User: The target is a DUF3592 domain-containing protein from Cytophagales: MKNVHRYLPWILVFIAFFWLGWRYYKKEANKKMVEENYFFAVGKISNYGYRGTYRNYYLTYSFKVGDELYSKLTSIPYKLFPDCEYDFSICSDKEFWIAYEIGNPSNSLINLDIEIQGIEDPVPPKNLDGFR

The starting design is a 94-residue minibinder: DPAEEYRRRIAALEALQEIVREEIEEIRAEVRAERALLRELQREGGRSPGARRQAEAIEEEIQEDLFLLPFLEVILYALEQQKQEVIAEEEQDQ

The two are predicted to dock like this:
Amino acid sequence: MKNVHRYLPWILVFIAFFWLGWRYYKKEANKKMVEENYFFAVGKISNYGYRGTYRNYYLTYSFKVGDELYSKLTSIPYKLFPDCEYDFSICSDKEFWIAYEIGNPSNSLINLDIEIQGIEDPVPPKNLDGFR
Amino acid sequence: DPAEEYRRRIAALEALQEIVREEIEEIRAEVRAERALLRELQREGGRSPGARRQAEAIEEEIQEDLFLLPFLEVILYALEQQKQEVIAEEEQDQ
């Protein structure tokens, strides 16, 4: 038998671990890019559903910058919006603050902790605490 | 108890396999969600350059997610081989 068969599984574990670390680093770098140079927008949930194991739900939110509509998929904690599973119309009109990277609105964060409550001219947050 | 020790070793390997299976399922679930968004963006893409650019970014993200799956499958296989080695070691001790 070749000696490479003894090391191959560990090499693949290293590759997998490196790839996971790279995905995490890239996600954090993208978040930092928003934090350094952002504008606020108002966005809505456009899709919500269970897509994974017990750890994650996924939602899509959308917002406008100028004439362009941007959509982004994000994972959220289990049971953050339990009523949306039964009746999405409960959540589809809710508005949330979006922080998007200036010049690259595809890179954005959402604050799902604070719903914008029907205010005609809402005051945006002072910082990005709570944005994910 | 030697039999107890072999059972603990097998149980640990099976616990690791379950963790890896759960991660595979999470990645596949994320890809399903990404593909659903991609289909929506492609329906809009003929009329919006922004939607087309967003669709291209999601396609890249899908490929990055899928890249990991073969490595995790091989890890599952390697854990199974280690379990068989423990079983064989136990049989030899009897």
């Amino acid at each position: 038998m070749k000696n490479v068969h003894r090391y191959l599984p560990w090499i693949l574990v290293f590759i997998a671990f490196f790839w996971l670390g790279w995905r995490y680093y890239k996600k954090e770098a993208n978040k930092k890019m928003v934090e350094e140079n952002y504008f606020f927008a108002v966005g809505k949930i456009s899709n919500y559903g269970y897509r994974g194991t017990y750890r994650n739900y996924y939602l899509t939110y959308s917002f406008k910058v100028g004439d362009e509509l941007y959509s982004k998929l994000t994972s959220i904690p289990y049971k953050l919006f339990p009523d949306c599973e039964y009746d999405f119309s409960i959540c589809s009109d809710k508005e949330f603050w979006i922080a998007y990277e200036i010049g690259n609105p595809s890179n954005s964060l959402i604050n799902l902790d604070i719903e914008i409550q029907g205010i005609e001219d809402p005051v945006p947050p002072k910082n990005l605490d709570g944005f994910r | 108890d030697p039999a107890e020790e072999y059972r603990r070793r097998i149980a640990a390997l099976e616990a690791l396999q379950e963790i890896v299976r759960e991660e595979i399922e999470e990645i596949r679930a994320e890809v399903r969600a990404e593909r659903a968004l991609l289909r929506e963006l492609q329906r809009e893409g003929g009329r919006s350059p922004g939607a087309r650019r967003q669709a291209e970014a999601i396609e890249e993200e899908i490929q990055e997610d899928l890249f990991l799956l073969p490595f995790l499958e091989v890890i599952l296989y390697a854990l199974e081989q280690q379990k068989q080695e423990v079983i064989a070691e136990e049989e030899q001790d009897q």

Where does it sit on the target?

Advisor: Its two helices span a helical patch and a set of strands. Binder Phe67, Leu68, Phe71, Val74, Ile75 and Ala78, all in the second helix, lie along a hydrophobic target helix from Pro9 to Leu20. Binder Glu30 and Asp65 form salt bridges with target Arg23, and binder Glu64 pairs with target Lys26. On the strands, binder Ala33, Glu34 and Leu37 gather around target Leu73, while binder Gln54 hydrogen-bonds to the target backbone.

The structures and binding outcomes here are all computed rather than measured, with designs ranked by how a model scores the interface.

User: Binder Glu26, in the first helix, hydrogen-bonds to target Asn56. What does E26N do?

Advisor: Predicted affinity is about the same, so the starting design remains the baseline. The shorter Asn26 only grazes target Asn56 and Tyr58. Binder Glu23 gains contact with target Leu20, while binder Leu37 and Glu64 lose theirs with target Leu73 and Trp19, respectively. The original hydrogen bond appears dispensable.

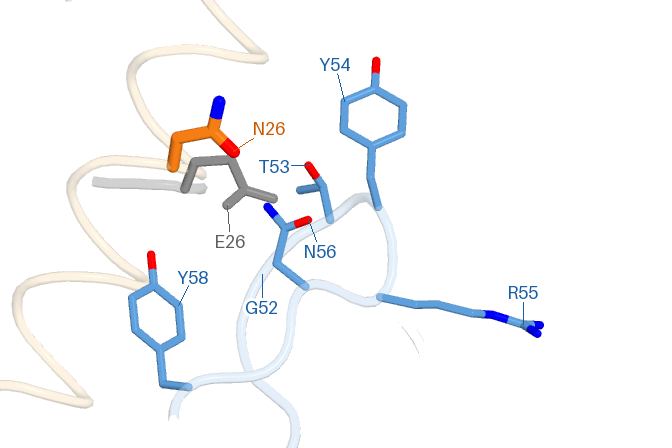
E26N near target Asn56 and Tyr58, with the old side chain gray, the new one orange and target residues blue. Dashes in these pictures mark polar contacts in a single prediction; the discussion ignores those that don't recur across predictions.

User: Next door, binder Glu25 just brushes target Thr53. How does E25Q fare?

Advisor: It ranks level with the baseline and is not kept. Gln25 rests against Thr53 in its target loop, and binder Arg53 gains a salt bridge with target Glu68, but these additions seem to count for little.

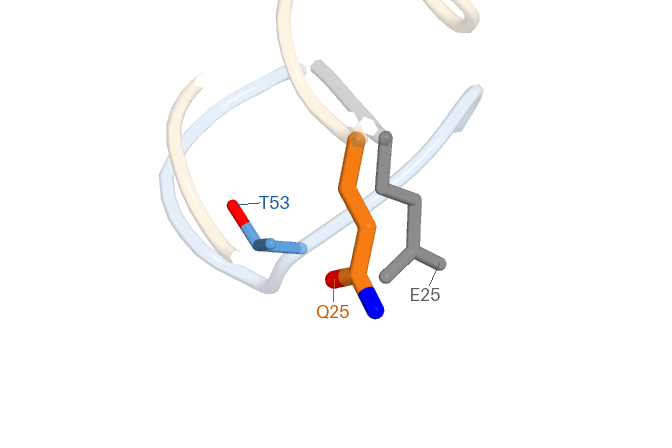
E25Q beside target Thr53.

User: In the second helix, binder Glu64 pairs with target Lys26, lies against target Trp19 and hydrogen-bonds to it through the backbone. What about E64D?

Advisor: The modelled interaction is essentially unchanged, and Glu64 stays. Aspartate preserves all of those contacts, which suggests that an acid of either length can serve here.

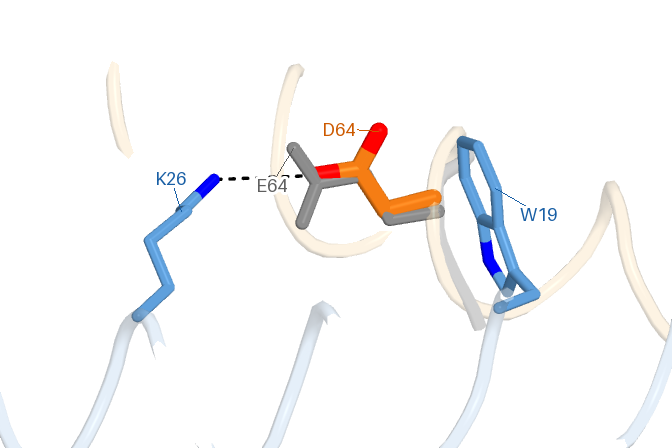
E64D with target Trp19 and Lys26.

User: Binder Glu23, in the first helix, scarcely reaches target Leu20. What happens with E23Y?

Advisor: The variant ties with the baseline and is set aside. Tyr23 does settle against Leu20, a reasonable partner for an aromatic ring, but the added contact brings no predicted advantage.

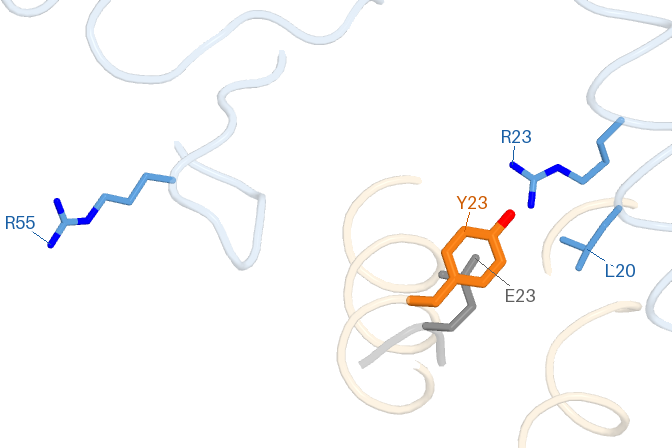
E23Y among target Leu20, Arg23 and Arg55.

User: Binder Gly50, early in the second helix, has marginal contact with target Glu68. What does G50V give?

Advisor: Predicted affinity is higher, and this variant becomes the baseline. Val50 sits against target Glu68 and Tyr70. Glycine has no side chain to cover that strand surface, so the likely benefit is valine filling space beside the tyrosine ring and the carbon portion of the glutamate.

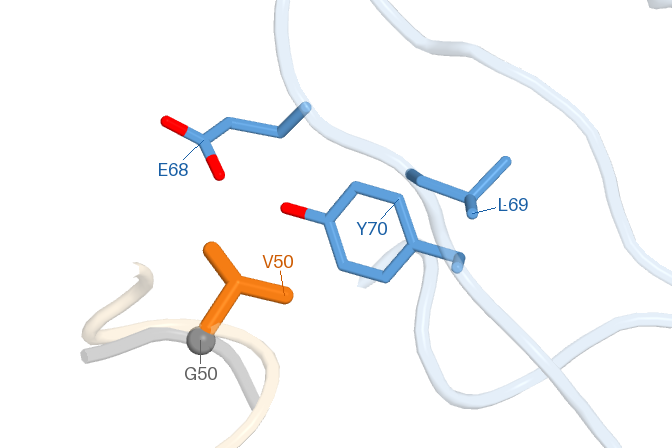
G50V alongside target Glu68, Leu69 and Tyr70.

User: Farther along that helix, binder Phe67 leans on target Trp19. How does F67D compare?

Advisor: The two are comparable by the score, so Phe67 is retained. Asp67 hardly meets Trp19, binder Glu64 loses its hydrogen bond to that residue, and binder Leu68 trades target Ala16 and Leu20 for Arg23. Meanwhile, binder Leu13 and Glu26 pick up target Trp10 and Arg55, respectively. Those gains may offset the losses, or the phenyl ring may simply contribute little.

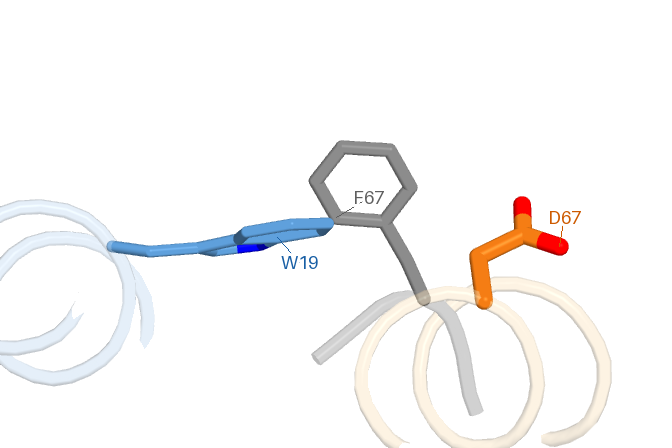
F67D next to target Trp19.

User: Binder Ala78, also in the second helix, contacts target Pro9. What comes of A78Y?

Advisor: There is no appreciable change in rank, and the baseline stands. Tyr78 meets the same proline, so the much larger side chain apparently finds nothing more to engage.

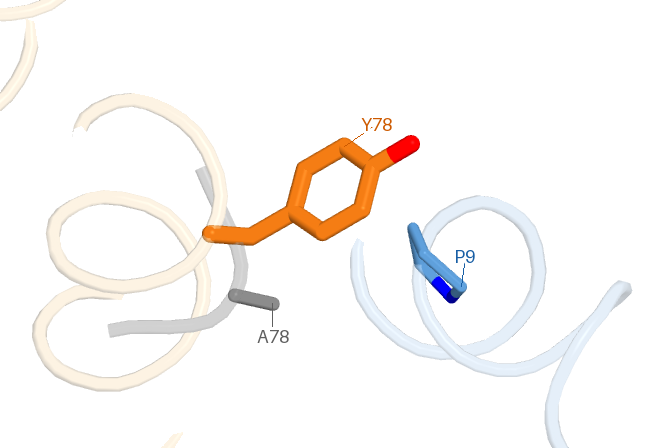
A78Y beside target Pro9.

User: Suppose that alanine on target Pro9 changes along with binder Gln82, which skims target Arg6. How do A78V and Q82E do together?

Advisor: Predicted affinity holds steady, and neither substitution is carried forward. Val78 still touches Pro9, while Glu82 has no lasting target contact. An acid could in principle pair with Arg6, but no such bridge appears.

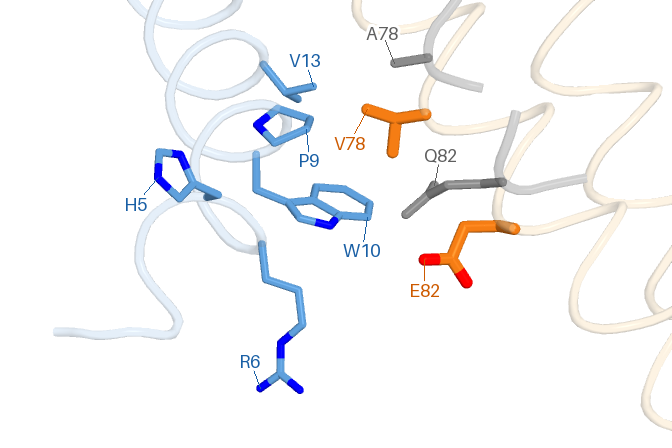
A78V and Q82E near target Arg6, Pro9 and Trp10.

User: In the baseline's first helix, Glu25 now rests on target Thr53, and Leu37 on target Leu73. What about E25A with L37Y?

Advisor: The modelled interaction gets stronger, and both substitutions enter the baseline. Ala25 has only glancing contact with Thr53. Tyr37 spreads across target Thr60, Ser71, Lys72 and Leu73, hydrogen-bonding to the Ser71 side chain and the backbones of Ser71 and Lys72. Binder Gln54 gains a hydrogen bond to target Ser106 and loses its packing against target Tyr70. The ring's wider coverage of the strands is a plausible cause, though neither substitution is tested alone.

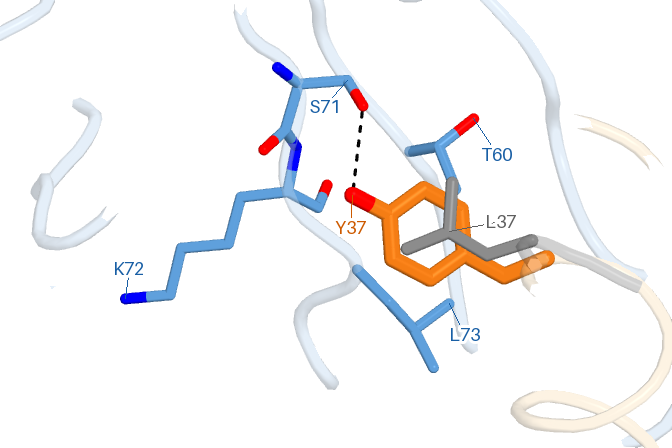
L37Y with target Thr60, Ser71, Lys72 and Leu73.

User: One turn on, binder Glu40 touches and hydrogen-bonds to target Asn47. Where does E40F rank?

Advisor: About even with the baseline, which keeps Glu40. Phe40 lies against target Ser46 and Thr60 instead, perhaps exchanging a polar contact for packing of similar worth.

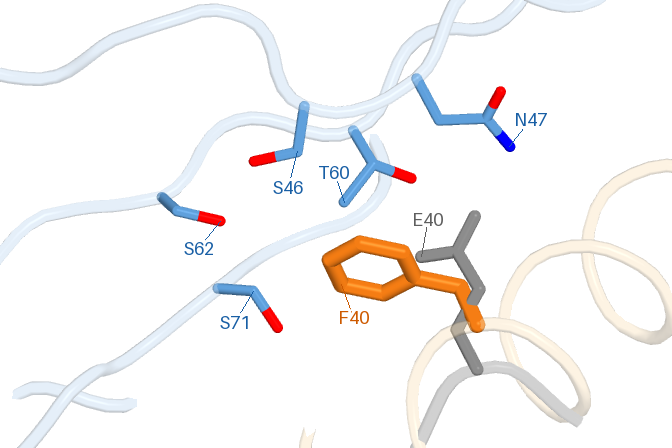
E40F near target Ser46, Asn47 and Thr60.

User: And E40T, replacing the same partner of target Asn47?

Advisor: This is an equivalent predicted binder, so Glu40 again stays. Thr40 makes no persistent target contact, and binder Glu26 loses a hydrogen bond to target Thr53. Taken with the phenylalanine variant, this suggests that position 40 adds little through either kind of contact.

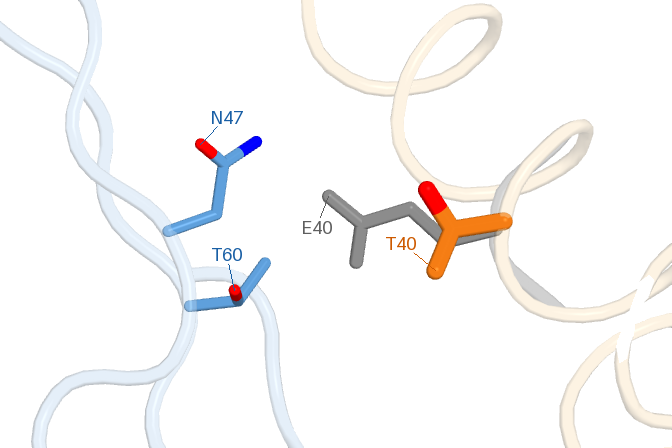
E40T with target Asn47 and Thr60.

User: Binder Tyr37 covers target Thr60 and Ser71 through Leu73, with hydrogen bonds to Ser71 and Lys72. What does Y37F do?

Advisor: The modelled interaction is about as strong as before, and the baseline retains tyrosine. Phe37 covers the same residues without the hydrogen bonds. Because this substitution removes only the hydroxyl, it implies that whatever position 37 contributes comes mainly from the ring.

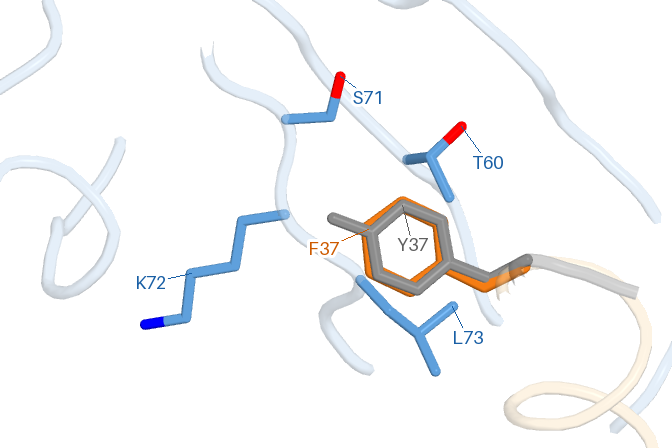
Y37F against target Thr60, Ser71, Lys72 and Leu73.

User: Binder Ile75, in the second helix, contacts target Leu12 in the current baseline. How about I75T?

Advisor: This variant is superior by the score and takes over as the baseline. Thr75 nestles against target Val13 and Ala16. In the binder's first helix, Leu13 gains target Trp10, and Leu16 and Ile19 gain target Phe17, while in the second, Val74 leaves target Leu12. Threonine is branched like isoleucine but smaller, so it may let the target helix settle against both binder helices. The new contacts point more to fit than to polarity.

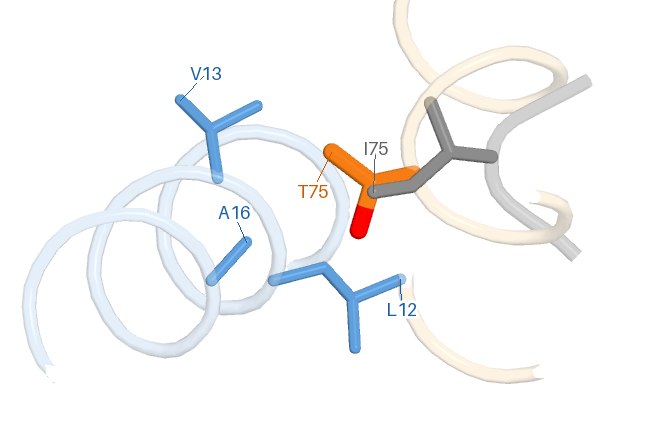
I75T among target Leu12, Val13 and Ala16.

User: Binder Arg9, early in the first helix, has no stable target contact. What follows from reversing its charge with R9E?

Advisor: Predicted affinity stays much the same, and the substitution is dropped. Glu9 is no more engaged than the arginine. Elsewhere, binder Leu16 gains target Val13, binder Thr75 swaps target Ala16 for Leu12, and binder Leu72 loses target Leu20. No direct contact at position 9 explains these shifts.

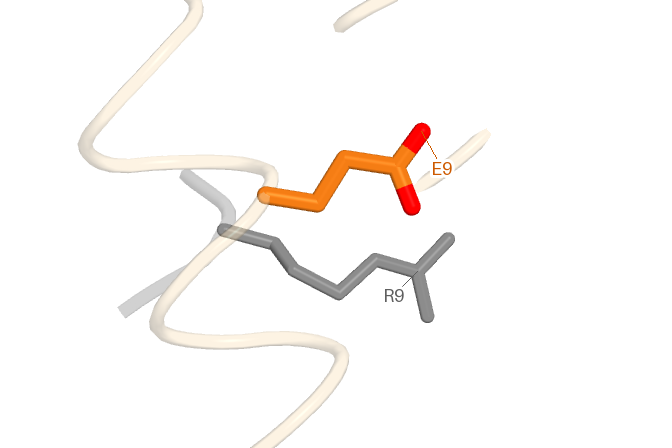
R9E on the binder, with no target residue near enough to draw.

User: In the same helix, binder Glu23 now lies against target Leu20, and binder Glu34 against target Leu73. What about E23H plus E34L?

Advisor: The pair ranks alongside the baseline, so both glutamates remain. His23 and Leu34 keep the same partners, while binder Glu26 loses its hydrogen bond to target Asn56 and binder Thr75 loses target Ala16. The carbon stems of the glutamates may already supply adequate packing against these leucines.

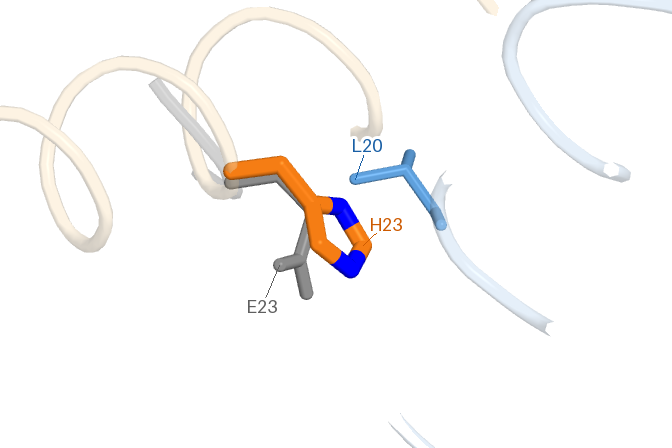
E23H beside target Leu20.

User: Binder Val86, late in the second helix, makes no consistent contact with the target. What is the result of V86Y?

Advisor: It is neither a better nor a poorer predicted binder, and Val86 stays. Tyr86 also finds no regular partner, probably because it lies beyond the interface. Binder Thr75 exchanges target Ala16 for Leu12.

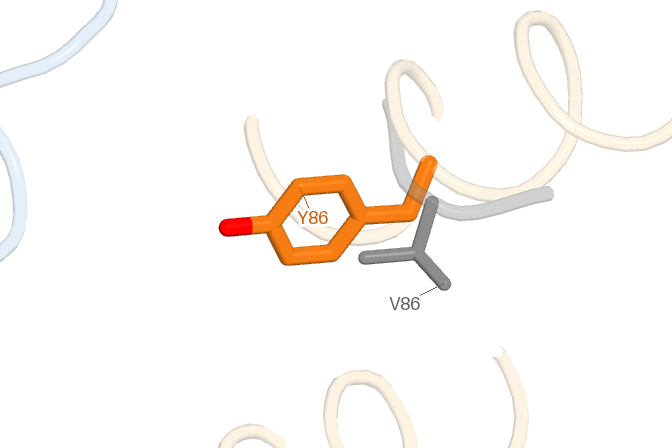
V86Y on the binder, with no target residue within drawing range.

User: Which design is best overall?

Advisor: The one carrying E25A, L37Y, G50V and I75T ranks far higher than the start, and its interface is predicted with confidence. Its sequence is: DPAEEYRRRIAALEALQEIVREEIAEIRAEVRAERAYLRELQREGGRSPVARRQAEAIEEEIQEDLFLLPFLEVTLYALEQQKQEVIAEEEQDQ

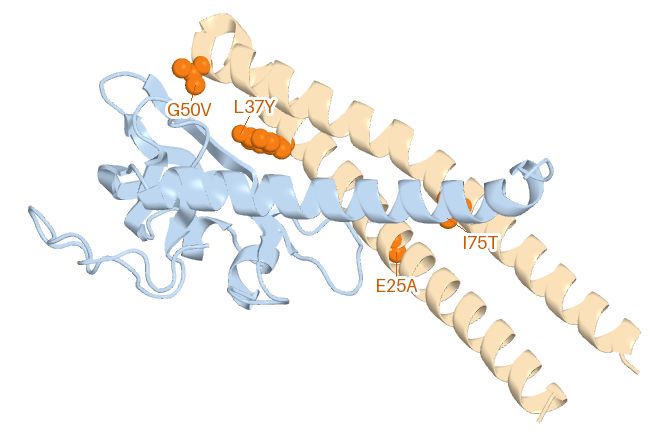
The whole final complex, with the target pale blue, the binder pale orange and the side chains changed from the start as orange spheres.

User: What does this target want from a binder?

Advisor: The predictions favor well-fitted packing on two surfaces. On the target strands, they favor valine over glycine at binder position 50, against target Glu68 and Tyr70. An aromatic ring at position 37, introduced together with Ala25, covers target Thr60 and Ser71 through Leu73, with tyrosine and phenylalanine serving about equally.

On the target helix, they favor threonine over the bulkier isoleucine at binder position 75, amid hydrophobic neighbors. Binder Leu13, Leu16, Ile19 and Val20 cover the side bearing target Trp10 and Phe17, while binder Leu68, Phe71, Leu72 and Leu79 line the stretch from target Leu12 to Leu20. Acids at binder positions 30, 64 and 65 complement target Arg23, Lys26 and Lys27, although no variant tests removing those charges.

No substitution here ranks clearly lower, so the main things to avoid are leaving position 50 bare, crowding position 75 and assuming that every new contact helps. Extra bulk at binder positions 23, 40 and 78 leaves predicted affinity about where it is, as do the changes away from the interface at 9 and 86.